The surface that this nanobody covered on nuclear receptor 2C2-associated protein was a patch of strands and neighbouring loops, where small nonpolar side chains lay among acidic and basic ones. All structures and binding outcomes described here were computed, not measured.

Target sequence: MTHSLVCPETVSRVSSVLNRNTRQFGKKHLFDQDEETCWNSDQGPSQWVTLEFPQLIRVSQLQIQFQGGFSSRRGCLEGSQGTQALHKIVDFYPEDNNSLQTFPIPAAEVDRLKVTFEDATDFFGRVVIYHLRVLGEKV

Starting nanobody: QVQLVESGGGLVQAGGSLRLSCAASGISSSIVLAAWYRQDPGKQRALVARIFSSGYIYYDDSVKGRFTISRDNAKNTVHLQMNSLKPEDTAVYYCNADFYDDDNDYWGQGTQVTVSS

A model of the two together, with the target as the first chain:
Amino acid sequence: MTHSLVCPETVSRVSSVLNRNTRQFGKKHLFDQDEETCWNSDQGPSQWVTLEFPQLIRVSQLQIQFQGGFSSRRGCLEGSQGTQALHKIVDFYPEDNNSLQTFPIPAAEVDRLKVTFEDATDFFGRVVIYHLRVLGEKV
Amino acid sequence: QVQLVESGGGLVQAGGSLRLSCAASGISSSIVLAAWYRQDPGKQRALVARIFSSGYIYYDDSVKGRFTISRDNAKNTVHLQMNSLKPEDTAVYYCNADFYDDDNDYWGQGTQVTVSS
Repeated sequence: MTHSLVCPETVSRVSSVLNRNTRQFGKKHLFDQDEETCWNSDQGPSQWVTLEFPQLIRVSQLQIQFQGGFSSRRGCLEGSQGTQALHKIVDFYPEDNNSLQTFPIPAAEVDRLKVTFEDATDFFGRVVIYHLRVLGEKV
Repeated sequence: QVQLVESGGGLVQAGGSLRLSCAASGISSSIVLAAWYRQDPGKQRALVARIFSSGYIYYDDSVKGRFTISRDNAKNTVHLQMNSLKPEDTAVYYCNADFYDDDNDYWGQGTQVTVSS
């Protein structure tokens, strides 16, 4: 049964936050289920989110809701276990709109994930994400 | 202010044991993830072991079966029991921790472990 894998013990980090204002634009808004809050990155050539899970997971699906105009034309999911180097799992190609988009992931057993967003639709390379959901099974 | 303070390092002969401790102070929330890293001269810090508040533990292959990471929830401390030490274990060991509801991760200043043949 597929369900959300991010939990209070999951440790996350992001590449940047607009004006370093973590209260208003920070990473916690990716996972708070609040339709009015979001992670706003700062400018740059690529943006990313890392997640470290408190157990081995088998990820099968990502769901991402961008703000149109601040989306990514190309995303990359990487993962690993423990101290092993991150390896690519899959590339995905979001559309530039406000919908919650679903990306199937080839099953991978990991305890760390990195999602990289490249080729932003915003000229300065910012991304704005209301929800990032990692779905799958605990191993 | 949050501080991580390591202790327990020192000089030991090969085959011996040391117990490293890391105590957190100046924080109102609990540790969610704690780790021990090592740094060799001229190299980047490398993960040795980590432990989540859930009890999920990871060890680098080079220390499995010899090192044990543990935490004392009541004292907000983390330990690394280092057994069957080898000269290759000689390094500065750093404590690293992440806390609930805190966007920062924190590092100790390091403790030297020296293993002589």

Numbering runs sequentially along each chain and follows no antibody scheme. At the start, the binder's CDR1 loop lay on target E9 and V11, its CDR2 spanned target E52 to Q55, G82, T83, D111 and R112, and its CDR3 reached target E9, V11, R13 and K27.

## Variant 1: positions 50 and 103

Changing R to Y at position 50 and D to S at position 103 made predicted affinity far lower. Binder R50 had formed salt bridges with target E52 and D111, and D103 had rested against target K27. The variant could not be placed reliably, but losing the positive charge beside those acids was a plausible cause.

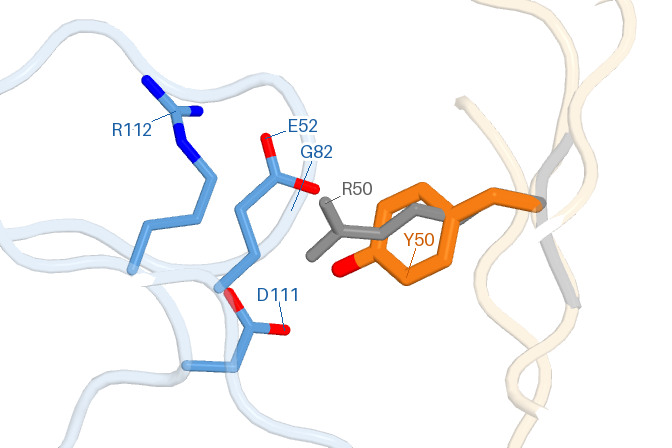
R to Y at position 50, overlaid on the earlier pose, with the old side chain gray, the new one orange and target E52, G82, D111 and R112 blue. In every panel, a dashed line is a polar contact in that particular model; some don't hold up in repeat predictions, and the text doesn't count them.

## Variant 2: positions 53, 54 and 56

In CDR2, S to T at position 53, S to M at position 54 and Y to W at position 56 were predicted to diminish binding sharply. Binder S53 had grazed target E9, while S54 and Y56 had hydrogen-bonded to the target's P54 backbone and D111, respectively. No dependable pose emerged; the larger side chains may have crowded the loop.

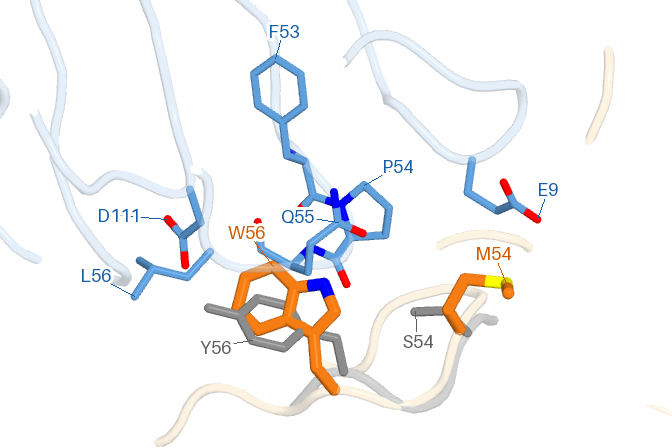
Y to W at position 56 and S to M at position 54, overlaid on the earlier pose near target P54 and D111.

## Variant 3: positions 100 and 103

Predicted affinity was lower with Y to N at position 100 and D to E at position 103. The original CDR3 residues had touched target E9 and K27, respectively. The new arrangement was uncertain, leaving the decline unexplained.

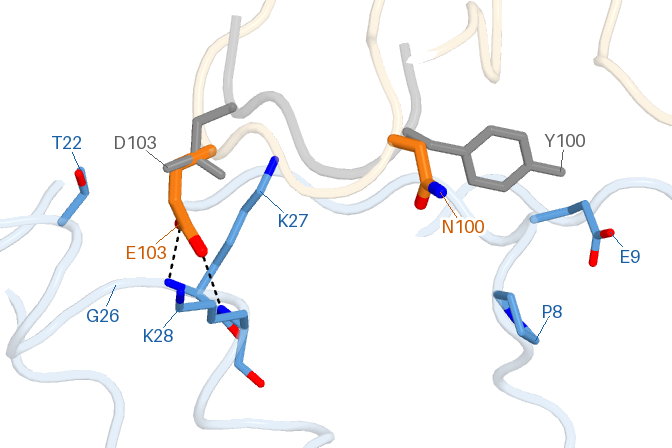
D to E at position 103 and Y to N at position 100, with target E9, K27 and K28.

## Variant 4: positions 33 and 56

Together, L to Q at position 33 and Y to T at position 56 gave much lower predicted affinity. Binder L33 had covered target V11, and Y56 had lain along target P54, Q55 and D111. A polar amide may suit valine poorly, though no trustworthy pose was available to check.

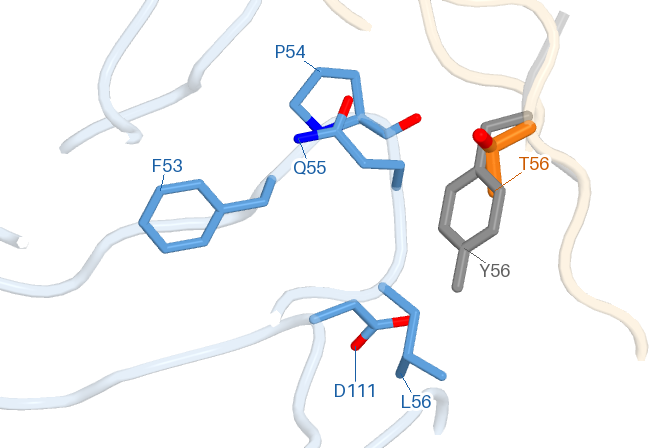
Y to T at position 56, overlaid on the earlier pose beside target P54, Q55 and D111.

## Variant 5: positions 32, 52 and 56

Combining V to N at position 32, F to I at position 52 and Y to N at position 56 was predicted to diminish binding greatly. Binder V32 had met target E9 and V11, F52 had covered target E52 to P54, and Y56 had flanked that proline. Lost nonpolar packing was a possible cause, although the new pose was unreliable.

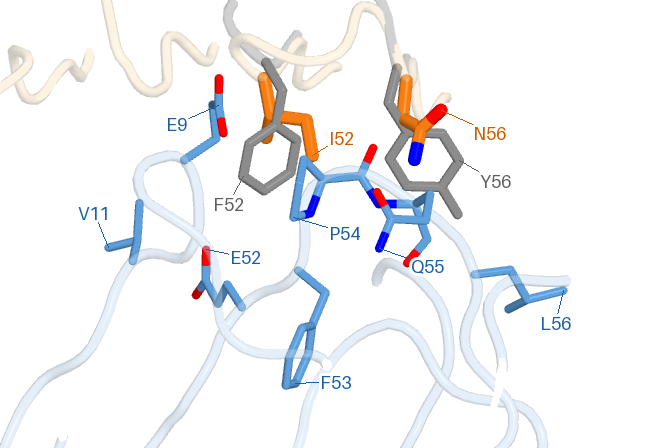
F to I at position 52 and Y to N at position 56, overlaid on the earlier pose by target E52, F53 and P54.

## Variant 6: positions 33 and 98

With L to F at position 33 and D to L at position 98, predicted affinity was lower. Both original residues had touched target V11, and binder D98 had paired with target R13. The variant's placement was uncertain, but leucine cannot form that salt bridge.

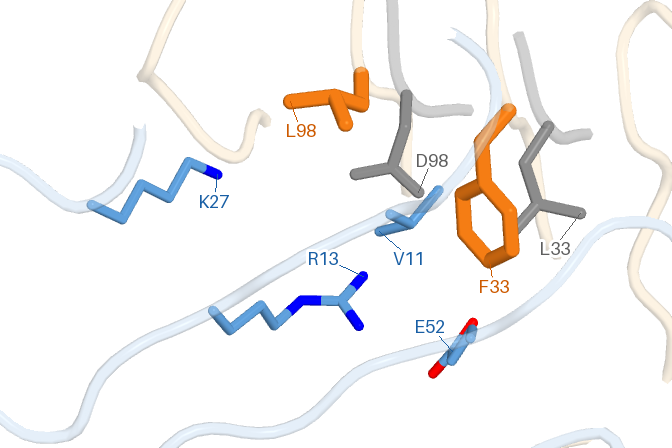
L to F at position 33 and D to L at position 98, with target V11 and R13.

## Variant 7: positions 54 and 105

Changing S to T at position 54 and D to N at position 105 was predicted to boost binding greatly. Binder T54, with its extra methyl group, packed against target E9 and P54 in place of serine's hydrogen bond. Binder N105 stayed against target R13 without the salt bridge, and R50 lost its bridge to target D111. Better packing may have outweighed these losses. Both changes entered the working design.

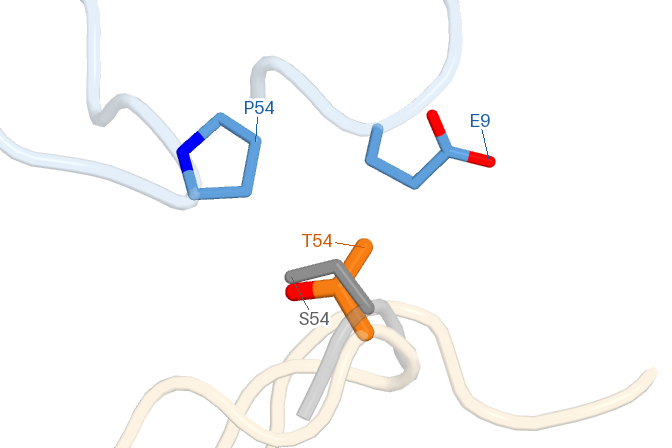
S to T at position 54, with target E9 and P54.

## Variant 8: positions 58 and 59

Predicted affinity was higher after Y to T at both positions 58 and 59, and the pair was carried forward. Binder T58 kept contact with target G82 but left D111, while position 59 still only brushed target T83. Binder R50 regained its bridge to target D111, and V32 and L33 gained packing on target V11 and E52, respectively. Smaller side chains perhaps let the binder settle closer.

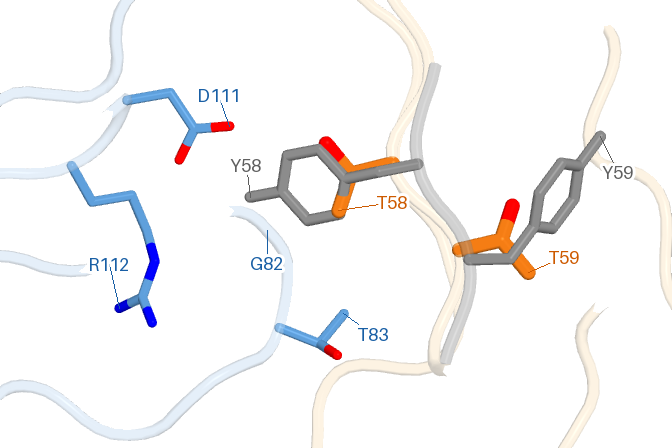
Y to T at positions 58 and 59, with target G82, T83 and D111.

## Variant 9: positions 58 and 103

Reverting T to Y at position 58, with D to R at position 103, left predicted affinity far lower. Binder Y58 reached target T83 as well as G82. Binder R103 kept a backbone hydrogen bond to target K27 and bonded to the target's P8 backbone, but stopped packing on that lysine. Positive charge may be unwelcome there.

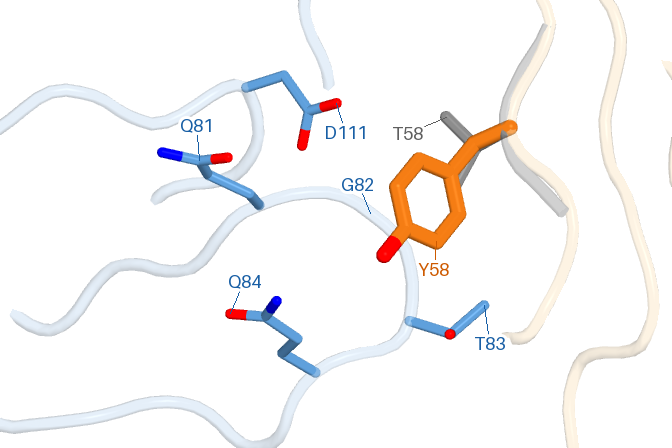
T to Y at position 58, with target G82, T83 and D111.

## Variant 10: positions 58 and 103

The pairing of T to P at position 58 with D to E at position 103 was predicted to diminish binding. Binder P58 still touched target G82, E103 added packing on target K28, and R50 gained a hydrogen bond to the target's G82 backbone. These contacts did not explain the decline; proline may have strained the binder's backbone.

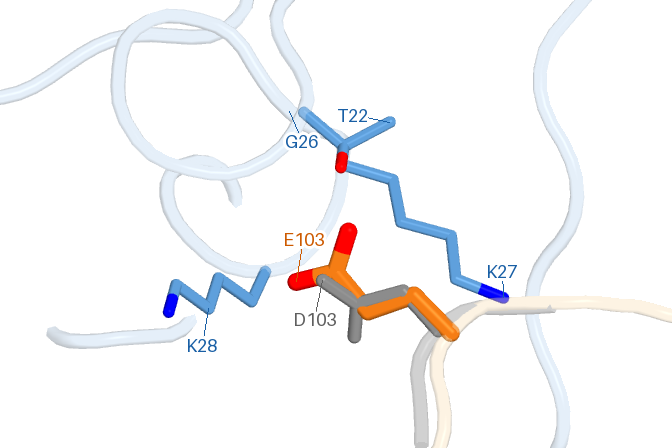
D to E at position 103, with target T22, G26, K27 and K28.

## Variant 11: positions 96 and 103

Lower predicted affinity followed N to D at position 96 and D to Y at position 103. Binder D96 turned a glancing contact with target R13 into a salt bridge, and Y103 added packing on target K28. Contacts alone did not account for this, though removing an acid near the target's lysines may have mattered.

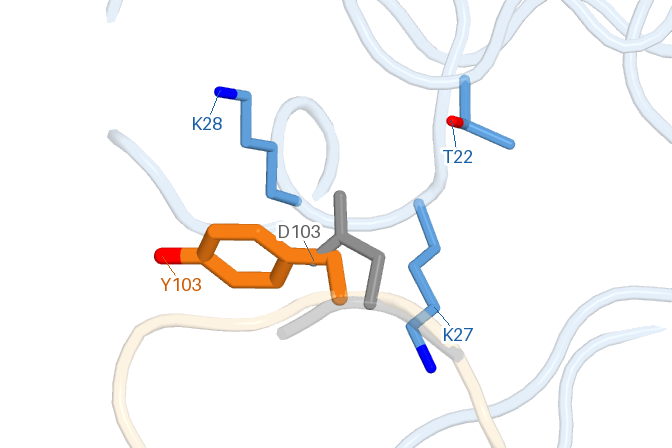
D to Y at position 103, with target T22, K27 and K28.

## Variant 12: positions 50, 53 and 100

Changing R to K at position 50, S to Y at position 53 and Y to A at position 100 lowered predicted affinity. Binder K50 preserved the salt bridges, and Y53 leaned on target E9. However, A100 gave up tyrosine's packing and hydrogen bond with that glutamate, while binder V32 left target E9 and V11. Those losses may have dominated.

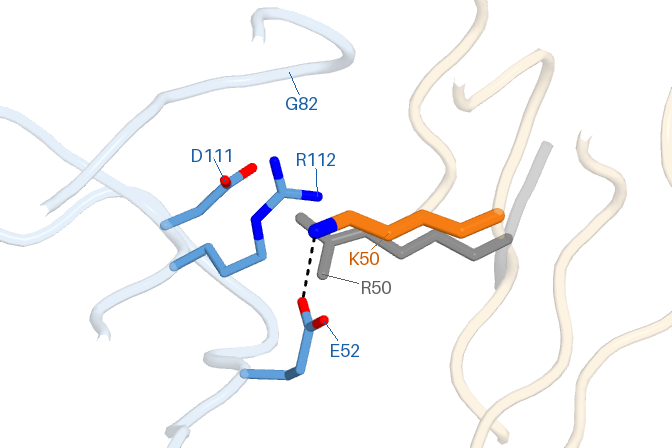
R to K at position 50, with target E52, D111 and R112.

## Variant 13: positions 33 and 98

Predicted affinity was much lower with L to N at position 33 and D to E at position 98. Binder N33 lost contact with target E52, and the longer E98 paired with target K27 instead of R13. Binder R50 left target D111 and approached the like-charged target R13, suggesting that the central charge network had been disrupted.

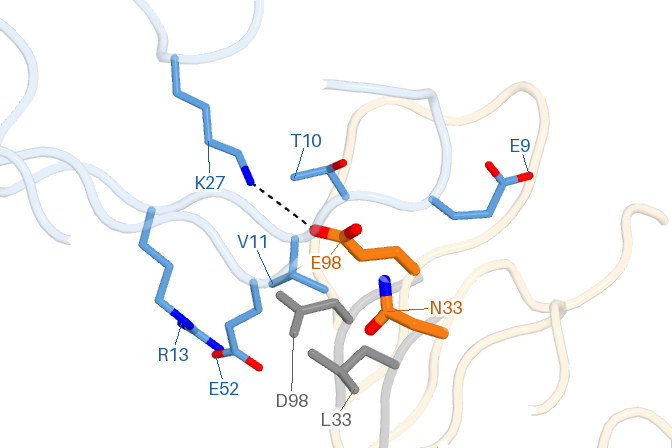
D to E at position 98 and L to N at position 33, with target V11, R13, K27 and E52.

## Variant 14: positions 32, 50 and 56

Together, V to R at position 32, R to H at position 50 and Y to S at position 56 were predicted to diminish binding severely. Binder R32 and S56 hydrogen-bonded to the target backbone at P8 and P54, respectively, but S56 no longer reached target D111 and Y100 left target E9. The short, mostly neutral H50 lost arginine's salt bridges, probably a substantial cost.

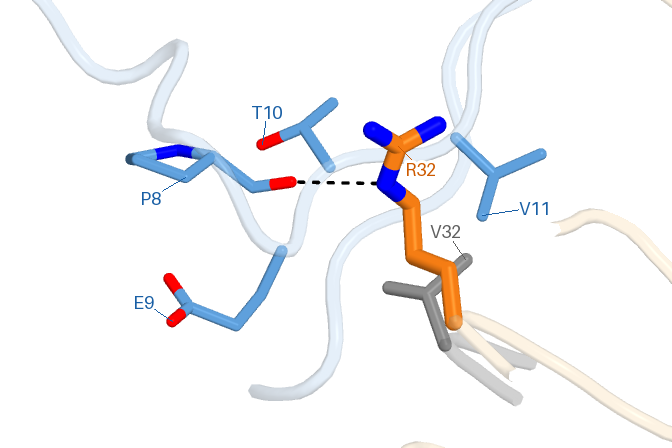
V to R at position 32, with target P8, E9 and V11.

## Variant 15: positions 56, 103 and 105

Combining Y to S at position 56, D to E at position 103 and N to F at position 105 gave higher predicted affinity, and all joined the working design. Binder S56 traded contact with target Q55 and D111 for a hydrogen bond to the target's P54 backbone. Binder E103 lay against target T22, G26 and K27, bonded to the backbone of K27 and K28, and formed a salt bridge with K28. Binder F105 extended its packing from target R13 to W48, both good partners for an aromatic ring. Since S56 and E103 had also appeared in less favorable variants, any benefit from them may depend on context.

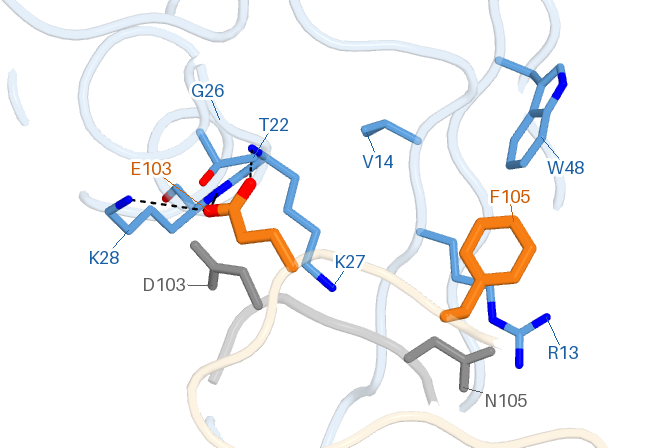
D to E at position 103 and N to F at position 105, with target R13, T22, K27, K28 and W48.

## Variant 16: positions 52 and 105

After F to Y at position 52 and F to L at position 105, predicted affinity was far lower. Binder Y52 hydrogen-bonded to the target's F53 backbone but left target V11 and E52, while L105 missed target W48. Binder N96 also lost its hydrogen bond to target R13, and E103 its bridge to target K28. The new bond apparently could not compensate.

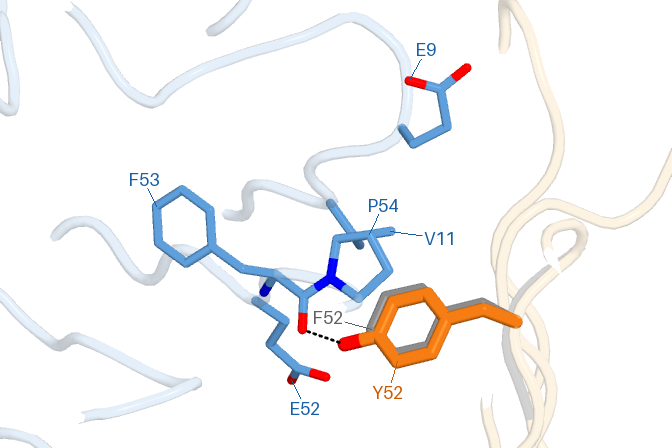
F to Y at position 52, with target V11, E52, F53 and P54.

## Variant 17: positions 102 and 103

Changing D to G at position 102 and E to Q at position 103 was predicted to diminish binding. Binder G102 made a backbone hydrogen bond to target K27, which aspartate had only skimmed. Neutral Q103 bonded to target T22 but lost glutamate's network around target K27 and K28, suggesting that the charge mattered.

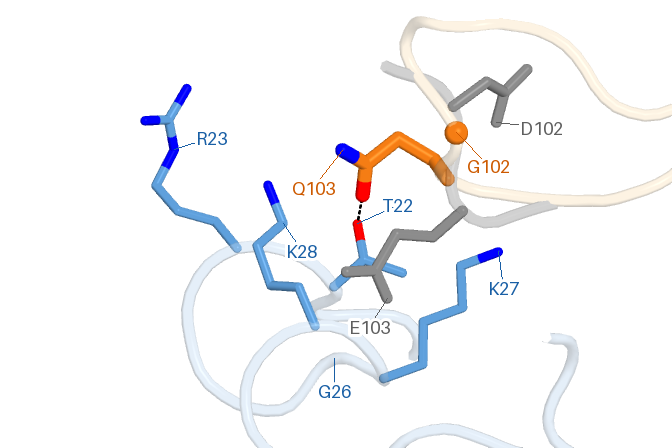
E to Q at position 103 and D to G at position 102, with target T22, K27 and K28.

## Variant 18: positions 59 and 105

Reverting T to Y at position 59 and F to D at position 105 gave lower predicted affinity. Binder position 59 stayed marginal to target T83. Binder D105 restored the salt bridge to target R13 but lost target W48, and F52 left target V11. Contacts regained at target E9 and P54 seemingly did not offset the lost aromatic packing.

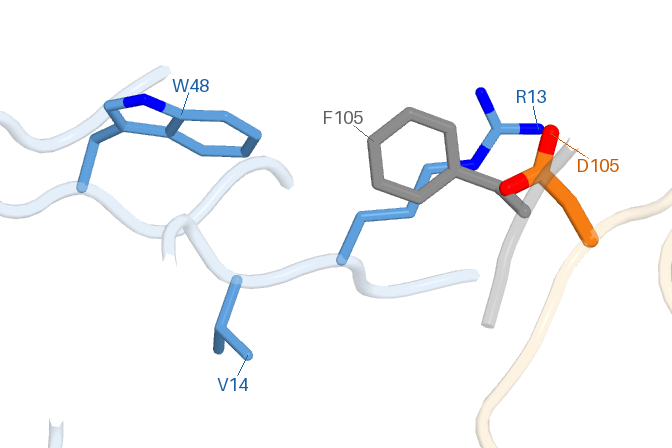
F to D at position 105, with target R13, V14 and W48.

## The resulting design

Variant 15 was the best overall, with far higher predicted affinity than the start. It carried T54, S56, T58, T59, E103 and F105, and its interface was modelled with confidence.

Final sequence: QVQLVESGGGLVQAGGSLRLSCAASGISSSIVLAAWYRQDPGKQRALVARIFSTGSITTDDSVKGRFTISRDNAKNTVHLQMNSLKPEDTAVYYCNADFYDDENFYWGQGTQVTVSS

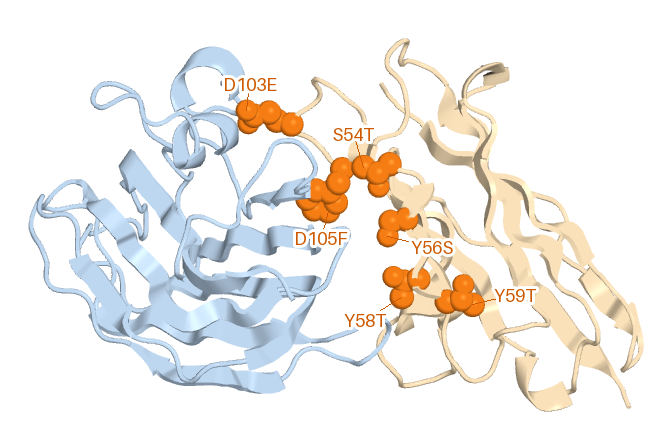
The final complex, with the target pale blue, the binder pale orange and side chains that differ from the start as orange spheres.

## What the target wants

The predictions favored well-placed complementary charges: binder R50 between target E52 and D111, the short acid D98 at target R13, and E103 at target K27 and K28. Around these, they favored nonpolar binder V32, L33 and F52 over target V11, and aromatic F105 against target R13 and W48. Small hydroxyl-bearing residues suited binder positions 54, 56 and 58.

The predictions disfavored variants that removed the positive charge at binder position 50, made 32, 33 or 52 more polar, replaced D98, added bulk at 54 and 56, or put a neutral or basic residue at 103. Because every variant combined changes, these preferences remain inferences about the individual positions.